The binder covers a patch of exposed loops and neighbouring helices on its target, an SRPBCC family protein from Chloroflexota. It is an 80-residue minibinder that meets this surface with two helices and the loop between them. All structures here are computed, and every change in binding is a prediction rather than a measurement.

Target sequence: MGRVSYSEEIKATPEQVWTILSDVTRLPDWAYTGGRFPYPVEGKYGSEQKEGPGTIWIGVSADGQTATQKITVWEPAKKLVYELQQIENAPLPMQQTNTFELEPVGDHTRVTWTVDWQVTGGFSLQSLLIRLTGNGAFEEMIAGSLENLKHLVEEEIARQAPDEPSSET

Starting binder: GEEELKELLAILIELKGIIQEWAAKGQIYFDGFKENADKKEVSPVVVERNEKIFNKRQDEYAIIIKILEAGIASVRKQLQ

Structure prediction before any mutation:
Amino acid sequence: MGRVSYSEEIKATPEQVWTILSDVTRLPDWAYTGGRFPYPVEGKYGSEQKEGPGTIWIGVSADGQTATQKITVWEPAKKLVYELQQIENAPLPMQQTNTFELEPVGDHTRVTWTVDWQVTGGFSLQSLLIRLTGNGAFEEMIAGSLENLKHLVEEEIARQAPDEPSSET
Amino acid sequence: GEEELKELLAILIELKGIIQEWAAKGQIYFDGFKENADKKEVSPVVVERNEKIFNKRQDEYAIIIKILEAGIASVRKQLQ
Repeated sequence: MGRVSYSEEIKATPEQVWTILSDVTRLPDWAYTGGRFPYPVEGKYGSEQKEGPGTIWIGVSADGQTATQKITVWEPAKKLVYELQQIENAPLPMQQTNTFELEPVGDHTRVTWTVDWQVTGGFSLQSLLIRLTGNGAFEEMIAGSLENLKHLVEEEIARQAPDEPSSET
Repeated sequence: GEEELKELLAILIELKGIIQEWAAKGQIYFDGFKENADKKEVSPVVVERNEKIFNKRQDEYAIIIKILEAGIASVRKQLQ
């Protein structure tokens, strides 16, 4: 069983962060780090509902791996939890829980991402390697993805800034 | 013994194959990201950092593969 956690401070309100974080279709815009984890080329809904517990997120990776996630906690601008239900076309079966917690800190939001994970298949050389190296790989993924999320959110806010004249003297 | 060396050889070969597949998959993921980044408003800072991480990871895989190849060669020599 592995667990990793990482925090990033984003110059935005919790609601602004939530808008992107809670939208599975935005996954391709921030959730790739160049590391060992697959690049999600598409995020889509597997349920009619798009908010709240029971919502189903489907992530399709560039290599065809398809992850089905179930939202189990939905507290807008505060907390999001989803649990991996299955991965199609993956090398190994895995249990995985992703927890996001948002906390206002001054004019910033601290986003904490925690991943609890466990390989659930039989014992093999590949499963041993993943068990031995998985915390490092997940830590790299969550740290890089949160930094990407920070850039995405802050840049979108800058592009949407009010059209107010600046004093230039 | 000879049987132990043959078992070690099989493990090294399997391990090399796994790392080679990780490298090949990593290339697929990076290629997909680059194609998508050209079509979407992905931050240039994000593109540059992701590419640096990808290159570092691929270099690490290459080093590991070379080490495994040397180990395989050494075990084969001992089996002669």

Each round modifies the current lead, initially the starting binder, and is compared with it. Residues belong to the binder unless marked as the target's.

Q: Loop residue Glu41 has no stable contact with the target. What does Glu41Ser do?

A: Predicted affinity falls. Serine finds no partner either, and Lys25 stops packing against target Asp63. Local contacts do not explain the drop.

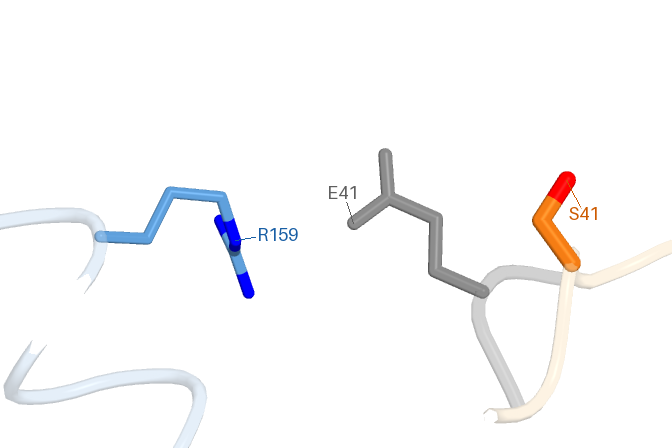
Glu41Ser and target Arg159, with the old side chain gray, the new one orange and the target blue. Each close-up shows one of several predicted models, with close polar atoms joined by dashes; only those that persist from model to model count as bonds in the text.

Q: Arg49 forms a salt bridge with target Glu147 and hydrogen bonds to target Asn148 and the target Gly144 backbone. How does Arg49Lys fare?

A: Predicted affinity is about the same, and arginine stays. Lysine keeps all three bonds, probably because it too is long and positive.

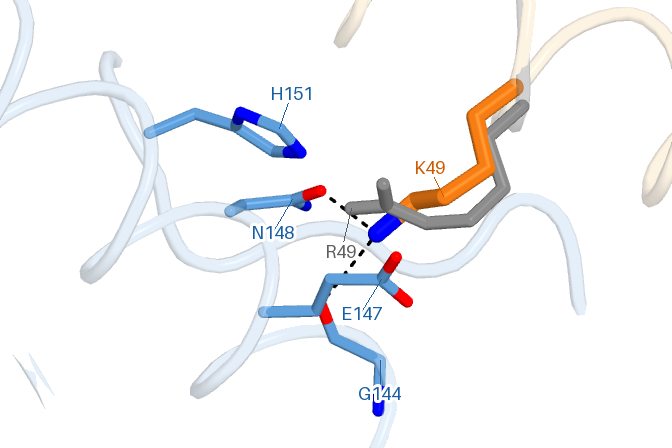
Arg49Lys with target Gly144, Glu147, Asn148 and His151.

Q: Leu15 rests on target Leu129, and Ile53 on target Thr33, Gly34 and Glu140. What follows from Leu15His/Ile53Gly?

A: Predicted affinity rises, making this the current lead. His15 still meets target Leu129, Gly53 only grazes the surface, and Trp22 gains target Ile130. Removing bulk may let the helices settle differently, but neither replacement is tested alone here.

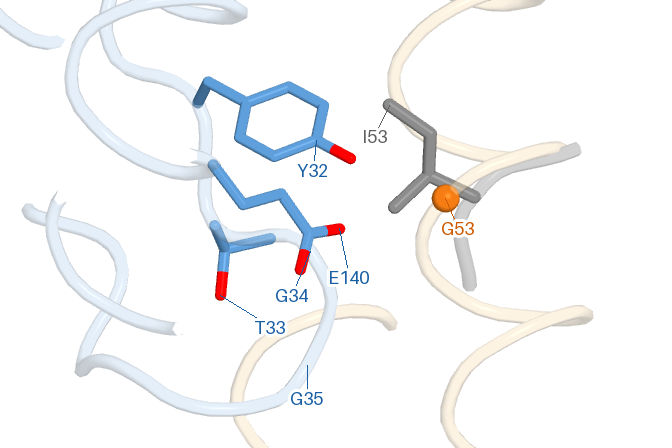
Ile53Gly beside target Tyr32 to Gly35 and Glu140.

Q: Val46 lies against target Asn148 and His151, Arg49 contacts target Tyr32, Glu147 and Asn148, and Gly26 and Phe54 brush the loop around target Gly35. What about Gly26Ser/Val46Asn/Arg49Asp/Phe54His?

A: Predicted affinity falls sharply, and the binder shifts. Ser26 bonds to the target Gly35 backbone, but Asn46 makes little contact and Asp49 sits near target Glu147. Lost packing and charge repulsion plausibly contribute.

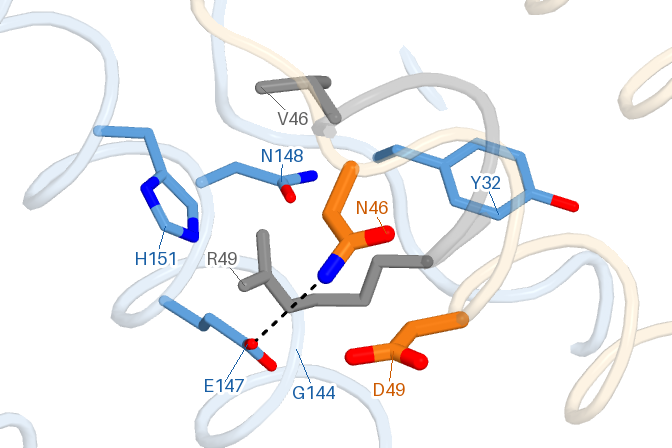
Val46Asn/Arg49Asp with target Tyr32, Glu147, Asn148 and His151.

Q: Lys25 pairs with target Asp63, and Phe33 leans on target Tyr39. What is the effect of Lys25Gly/Phe33Leu?

A: The pair is predicted to be harmful. Leu33 still touches target Tyr39, but Asn36 loses its hold on that ring, and the salt bridge disappears. Either loss could matter, and glycine may also loosen the helix.

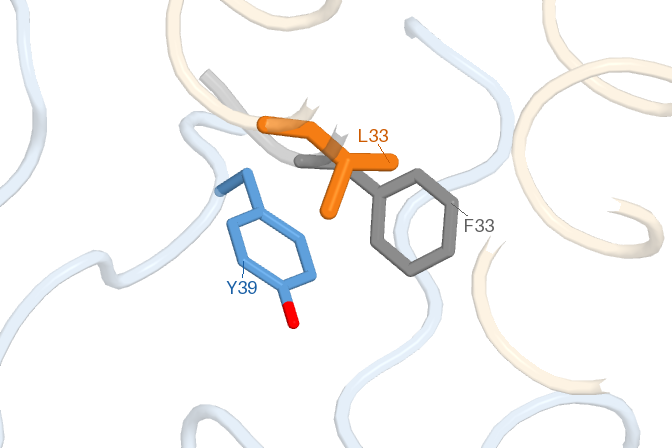
Phe33Leu beside target Tyr39.

Q: Trp22 contacts target Arg36, Gln126, Leu129 and Ile130; Phe33, target Tyr39; Val46, target Asn148 and His151; and Asn50, target Tyr32 and Thr33. What comes of Trp22Glu/Phe33Ile/Val46Trp/Asn50Thr?

A: Predicted affinity is far lower, and the binder cannot be placed reliably. Trading a large, well-packed ring for a charge is one plausible cause among four changes.

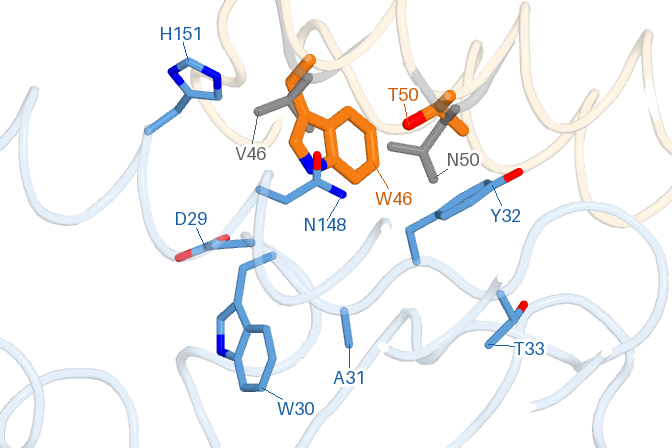
Val46Trp/Asn50Thr with target Asp29 to Thr33, Asn148 and His151.

Q: Val42, in the loop, has no lasting target contact. Does Val42Leu matter?

A: It is expected to enhance affinity and joins the current lead. Leu42 packs against target Asp29, suggesting that the longer side chain spans a gap valine cannot.

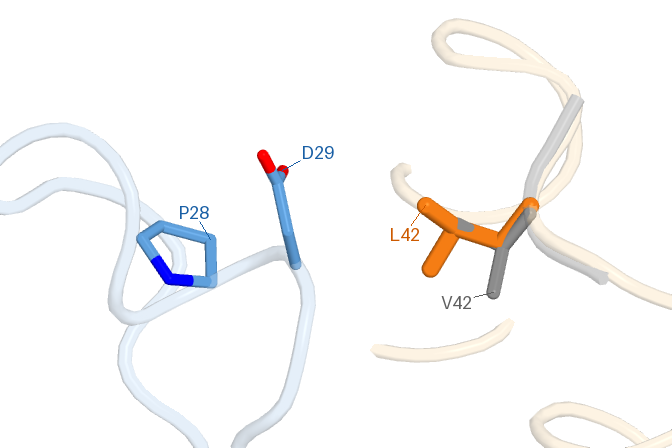
Val42Leu near target Pro28 and Asp29.

Q: Phe54, in the second helix, skims target Gly34 and Gly35. How does Phe54Pro compare?

A: Predicted affinity is lower. Proline fits more closely against both glycines, but Tyr29 loses its hydrogen bonds to target Asp63 and Gln65. Lacking a backbone amide hydrogen, proline may distort the helix and disturb contacts elsewhere.

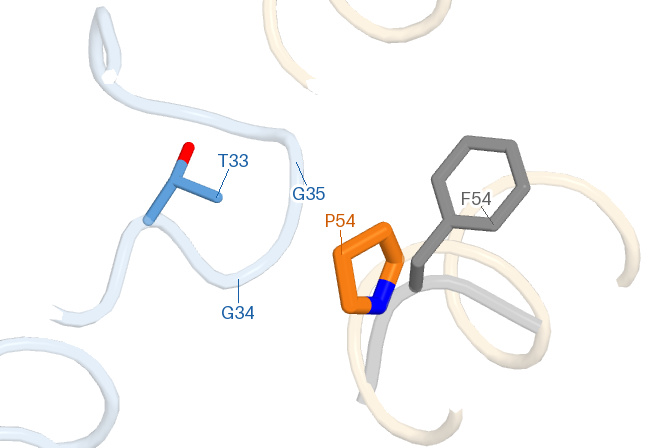
Phe54Pro with target Thr33, Gly34 and Gly35.

Q: Glu14 and Phe33 touch target Leu125 and Tyr39 respectively, while Lys25 and Lys40 pair with target Asp63 and Asp29. What happens with Glu14Thr/Lys25Pro/Phe33Leu/Lys40Phe?

A: The set is expected to reduce affinity greatly, and no dependable bound arrangement emerges. Removing two salt bridges while putting proline in a helix is a likely explanation.

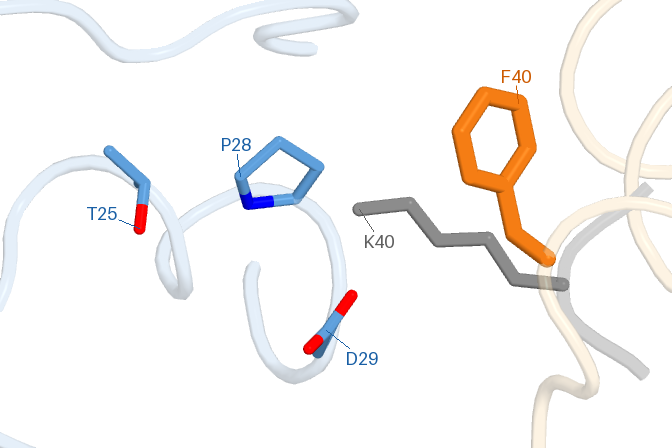
Lys40Phe, laid onto the earlier design's pose, with target Thr25, Pro28 and Asp29.

Q: Gly26 lightly touches target Gly35, and Arg57 forms a salt bridge with target Glu140. What does Gly26Ala/Arg57Thr bring?

A: Predicted affinity holds roughly level, so neither is kept. Ala26 packs against target Gly35, while Thr57 bonds to the target Gly34 backbone and meets target Arg36, which also pairs with Glu60. These gains may offset the salt bridges lost at positions 25 and 57.

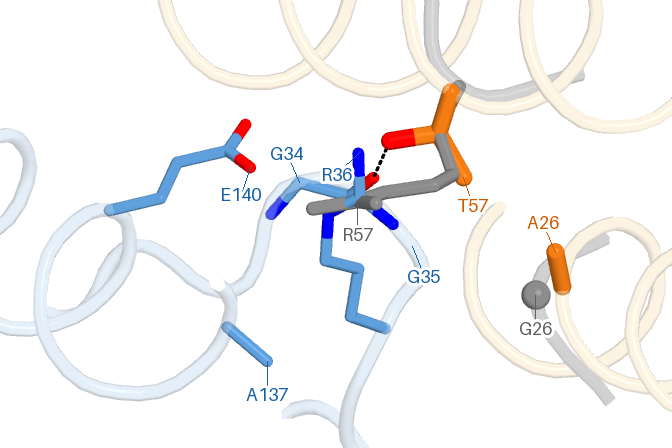
Gly26Ala/Arg57Thr with target Gly34, Gly35, Arg36 and Glu140.

Q: Leu42 sits against target Asp29. What about Leu42Ile?

A: It is predicted to be harmless but no improvement, so leucine remains. Ile42 only brushes target Pro28 and Asp29. New bonds from Arg49 to target Glu147 and from Asn50 to the target Ala31 backbone may compensate.

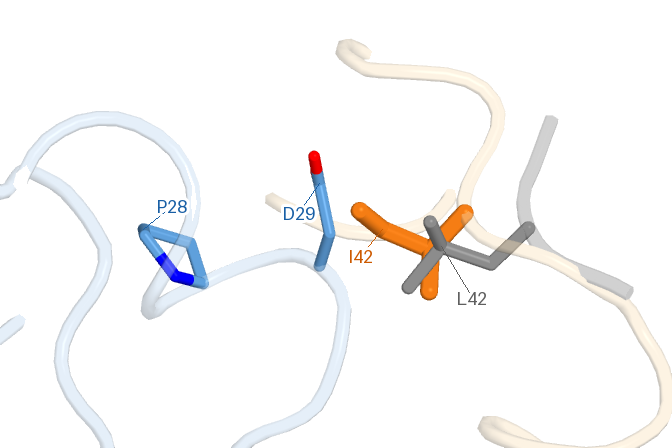
Leu42Ile near target Pro28 and Asp29.

Q: Ile28, in the first helix, lies on target Ala62 and Asp63. How does Ile28Phe fare?

A: Predicted affinity falls steeply. Phenylalanine touches the same two residues, so the contacts give no explanation. The ring may be too bulky for this spot.

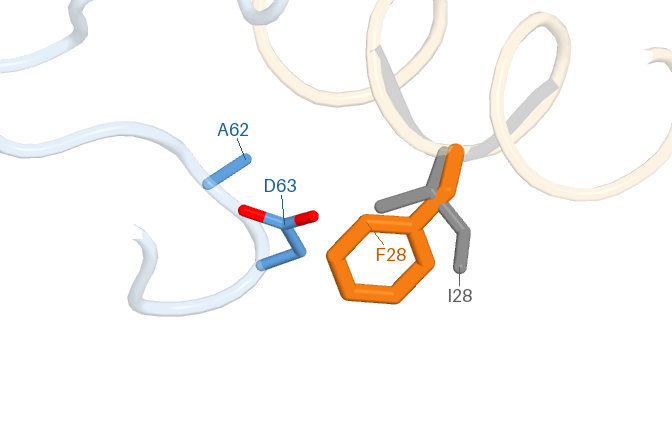
Ile28Phe beside target Ala62 and Asp63.

Q: Tyr29 packs along target Arg36 to Pro38 and hydrogen bonds to target Asp63 and Gln65. Val45 meets target His151, Ile11 grazes target Leu125, and Phe54 skims target Gly34 and Gly35. What does Ile11Ala/Tyr29Met/Val45Ala/Phe54Leu do?

A: It is predicted to be very harmful. Met29 packs against target Phe37, Pro38 and Tyr39 without either hydrogen bond, and Ala45 loses contact. Both losses may contribute, while Ala11 and Leu54 remain marginal contacts.

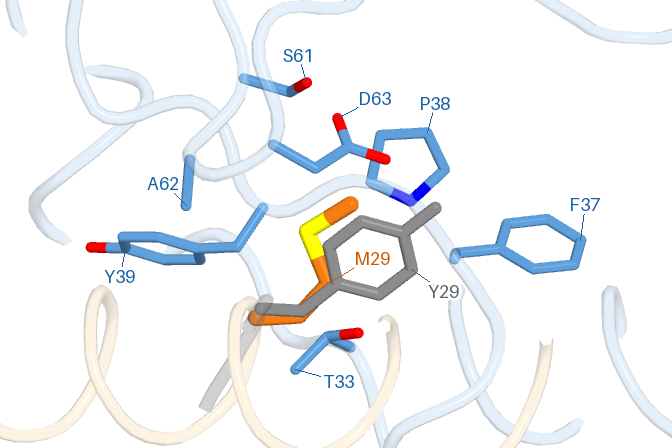
Tyr29Met with target Phe37, Pro38, Tyr39 and Asp63.

Q: Glu14 rests against target Leu125. What is the result of Glu14Gln?

A: Predicted affinity is essentially unchanged, and glutamate stays. Glutamine makes the same contact, suggesting that the charge matters little.

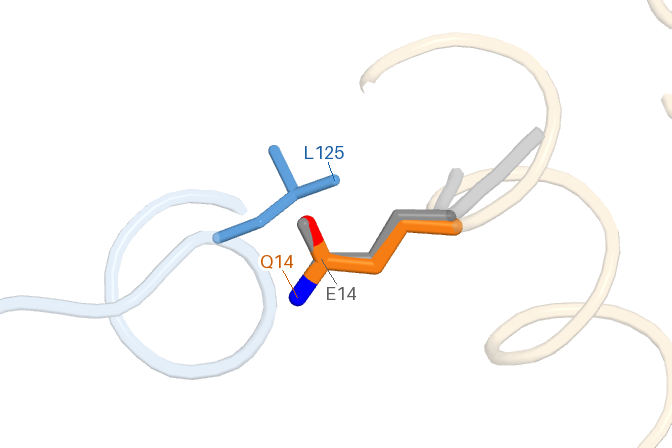
Glu14Gln beside target Leu125.

Q: Phe30 has no stable partner, Val45 touches target His151, Arg49 contacts target Tyr32, Gly144, Glu147 and Asn148, and Arg57 pairs with target Glu140. What follows from Phe30Lys/Val45Phe/Arg49Asn/Arg57Thr?

A: Predicted affinity is higher, and all four enter the current lead. Phe45 covers target Glu147 and His151, Asn49 keeps target Tyr32 and Asn148, and Thr57 again engages target Gly34 and Arg36. Lys30 has no partner, while Asn50 gains hydrogen bonds to target Ala31 and Asn148. Broader packing and new bonds may outweigh losses such as Tyr29's bond to target Gln65, but no single replacement can be credited.

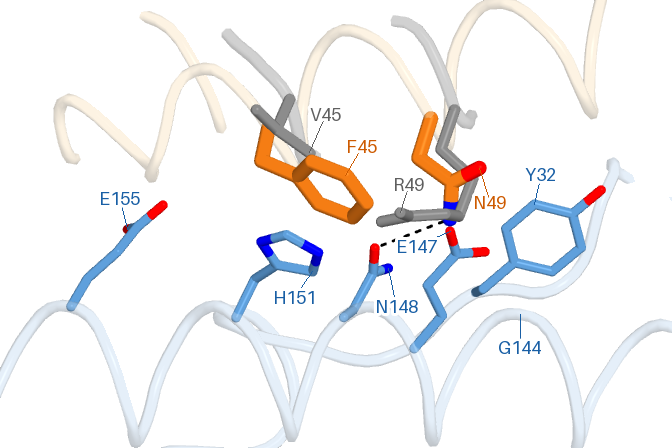
Val45Phe/Arg49Asn with target Tyr32, Glu147, Asn148 and His151.

Q: His15 lies against target Leu129. What happens when His15Leu restores the starting residue?

A: Predicted affinity barely moves, so histidine stays. Leucine reaches both target Leu125 and Leu129 without evident benefit. This suggests that the earlier gain from Leu15His/Ile53Gly comes mainly from Ile53Gly.

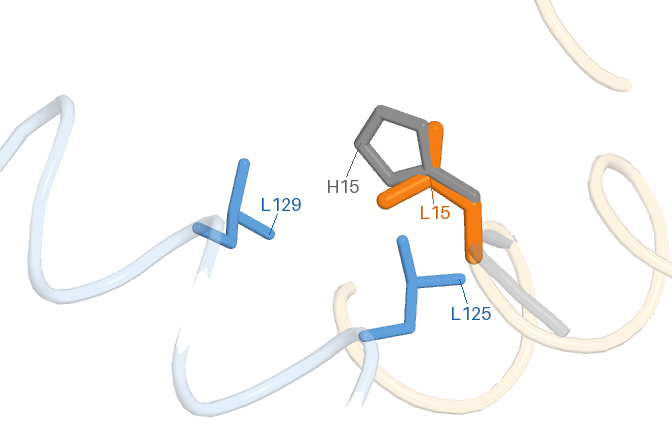
His15Leu with target Leu125 and Leu129.

The best design overall carries Leu15His/Phe30Lys/Val42Leu/Val45Phe/Arg49Asn/Ile53Gly/Arg57Thr. Its predicted affinity is far higher than the starting binder's, and its interface is modelled with confidence.

Final binder: GEEELKELLAILIEHKGIIQEWAAKGQIYKDGFKENADKKELSPFVVENNEKGFNKTQDEYAIIIKILEAGIASVRKQLQ

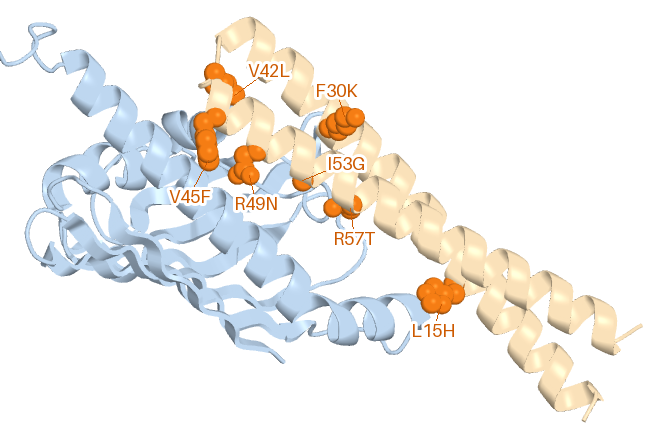
The final complex, with the target pale blue, the binder pale orange and side chains that differ from the start as orange spheres.

Along the first helix, the predictions favor designs that keep hydrophobic Ile18 and Trp22 around target Leu129, Tyr29 packed against the target loop and bonded to target Asp63, and Phe33 and Asn36 on target Tyr39. Lys25 and Lys40 supply positive partners for target Asp63 and Asp29. Support for these positions comes from contacts and combined replacements, not from isolated tests.

Further along, they favor leucine's reach at 42 and probably minimal bulk at 53. They also favor, as a group, an aromatic ring at 45 against target His151 and compact hydrogen-bonding residues at 49, 50 and 57. They disfavor phenylalanine at 28, serine at 41, proline within the helices and, less certainly, a negative charge at 49 beside target Glu147.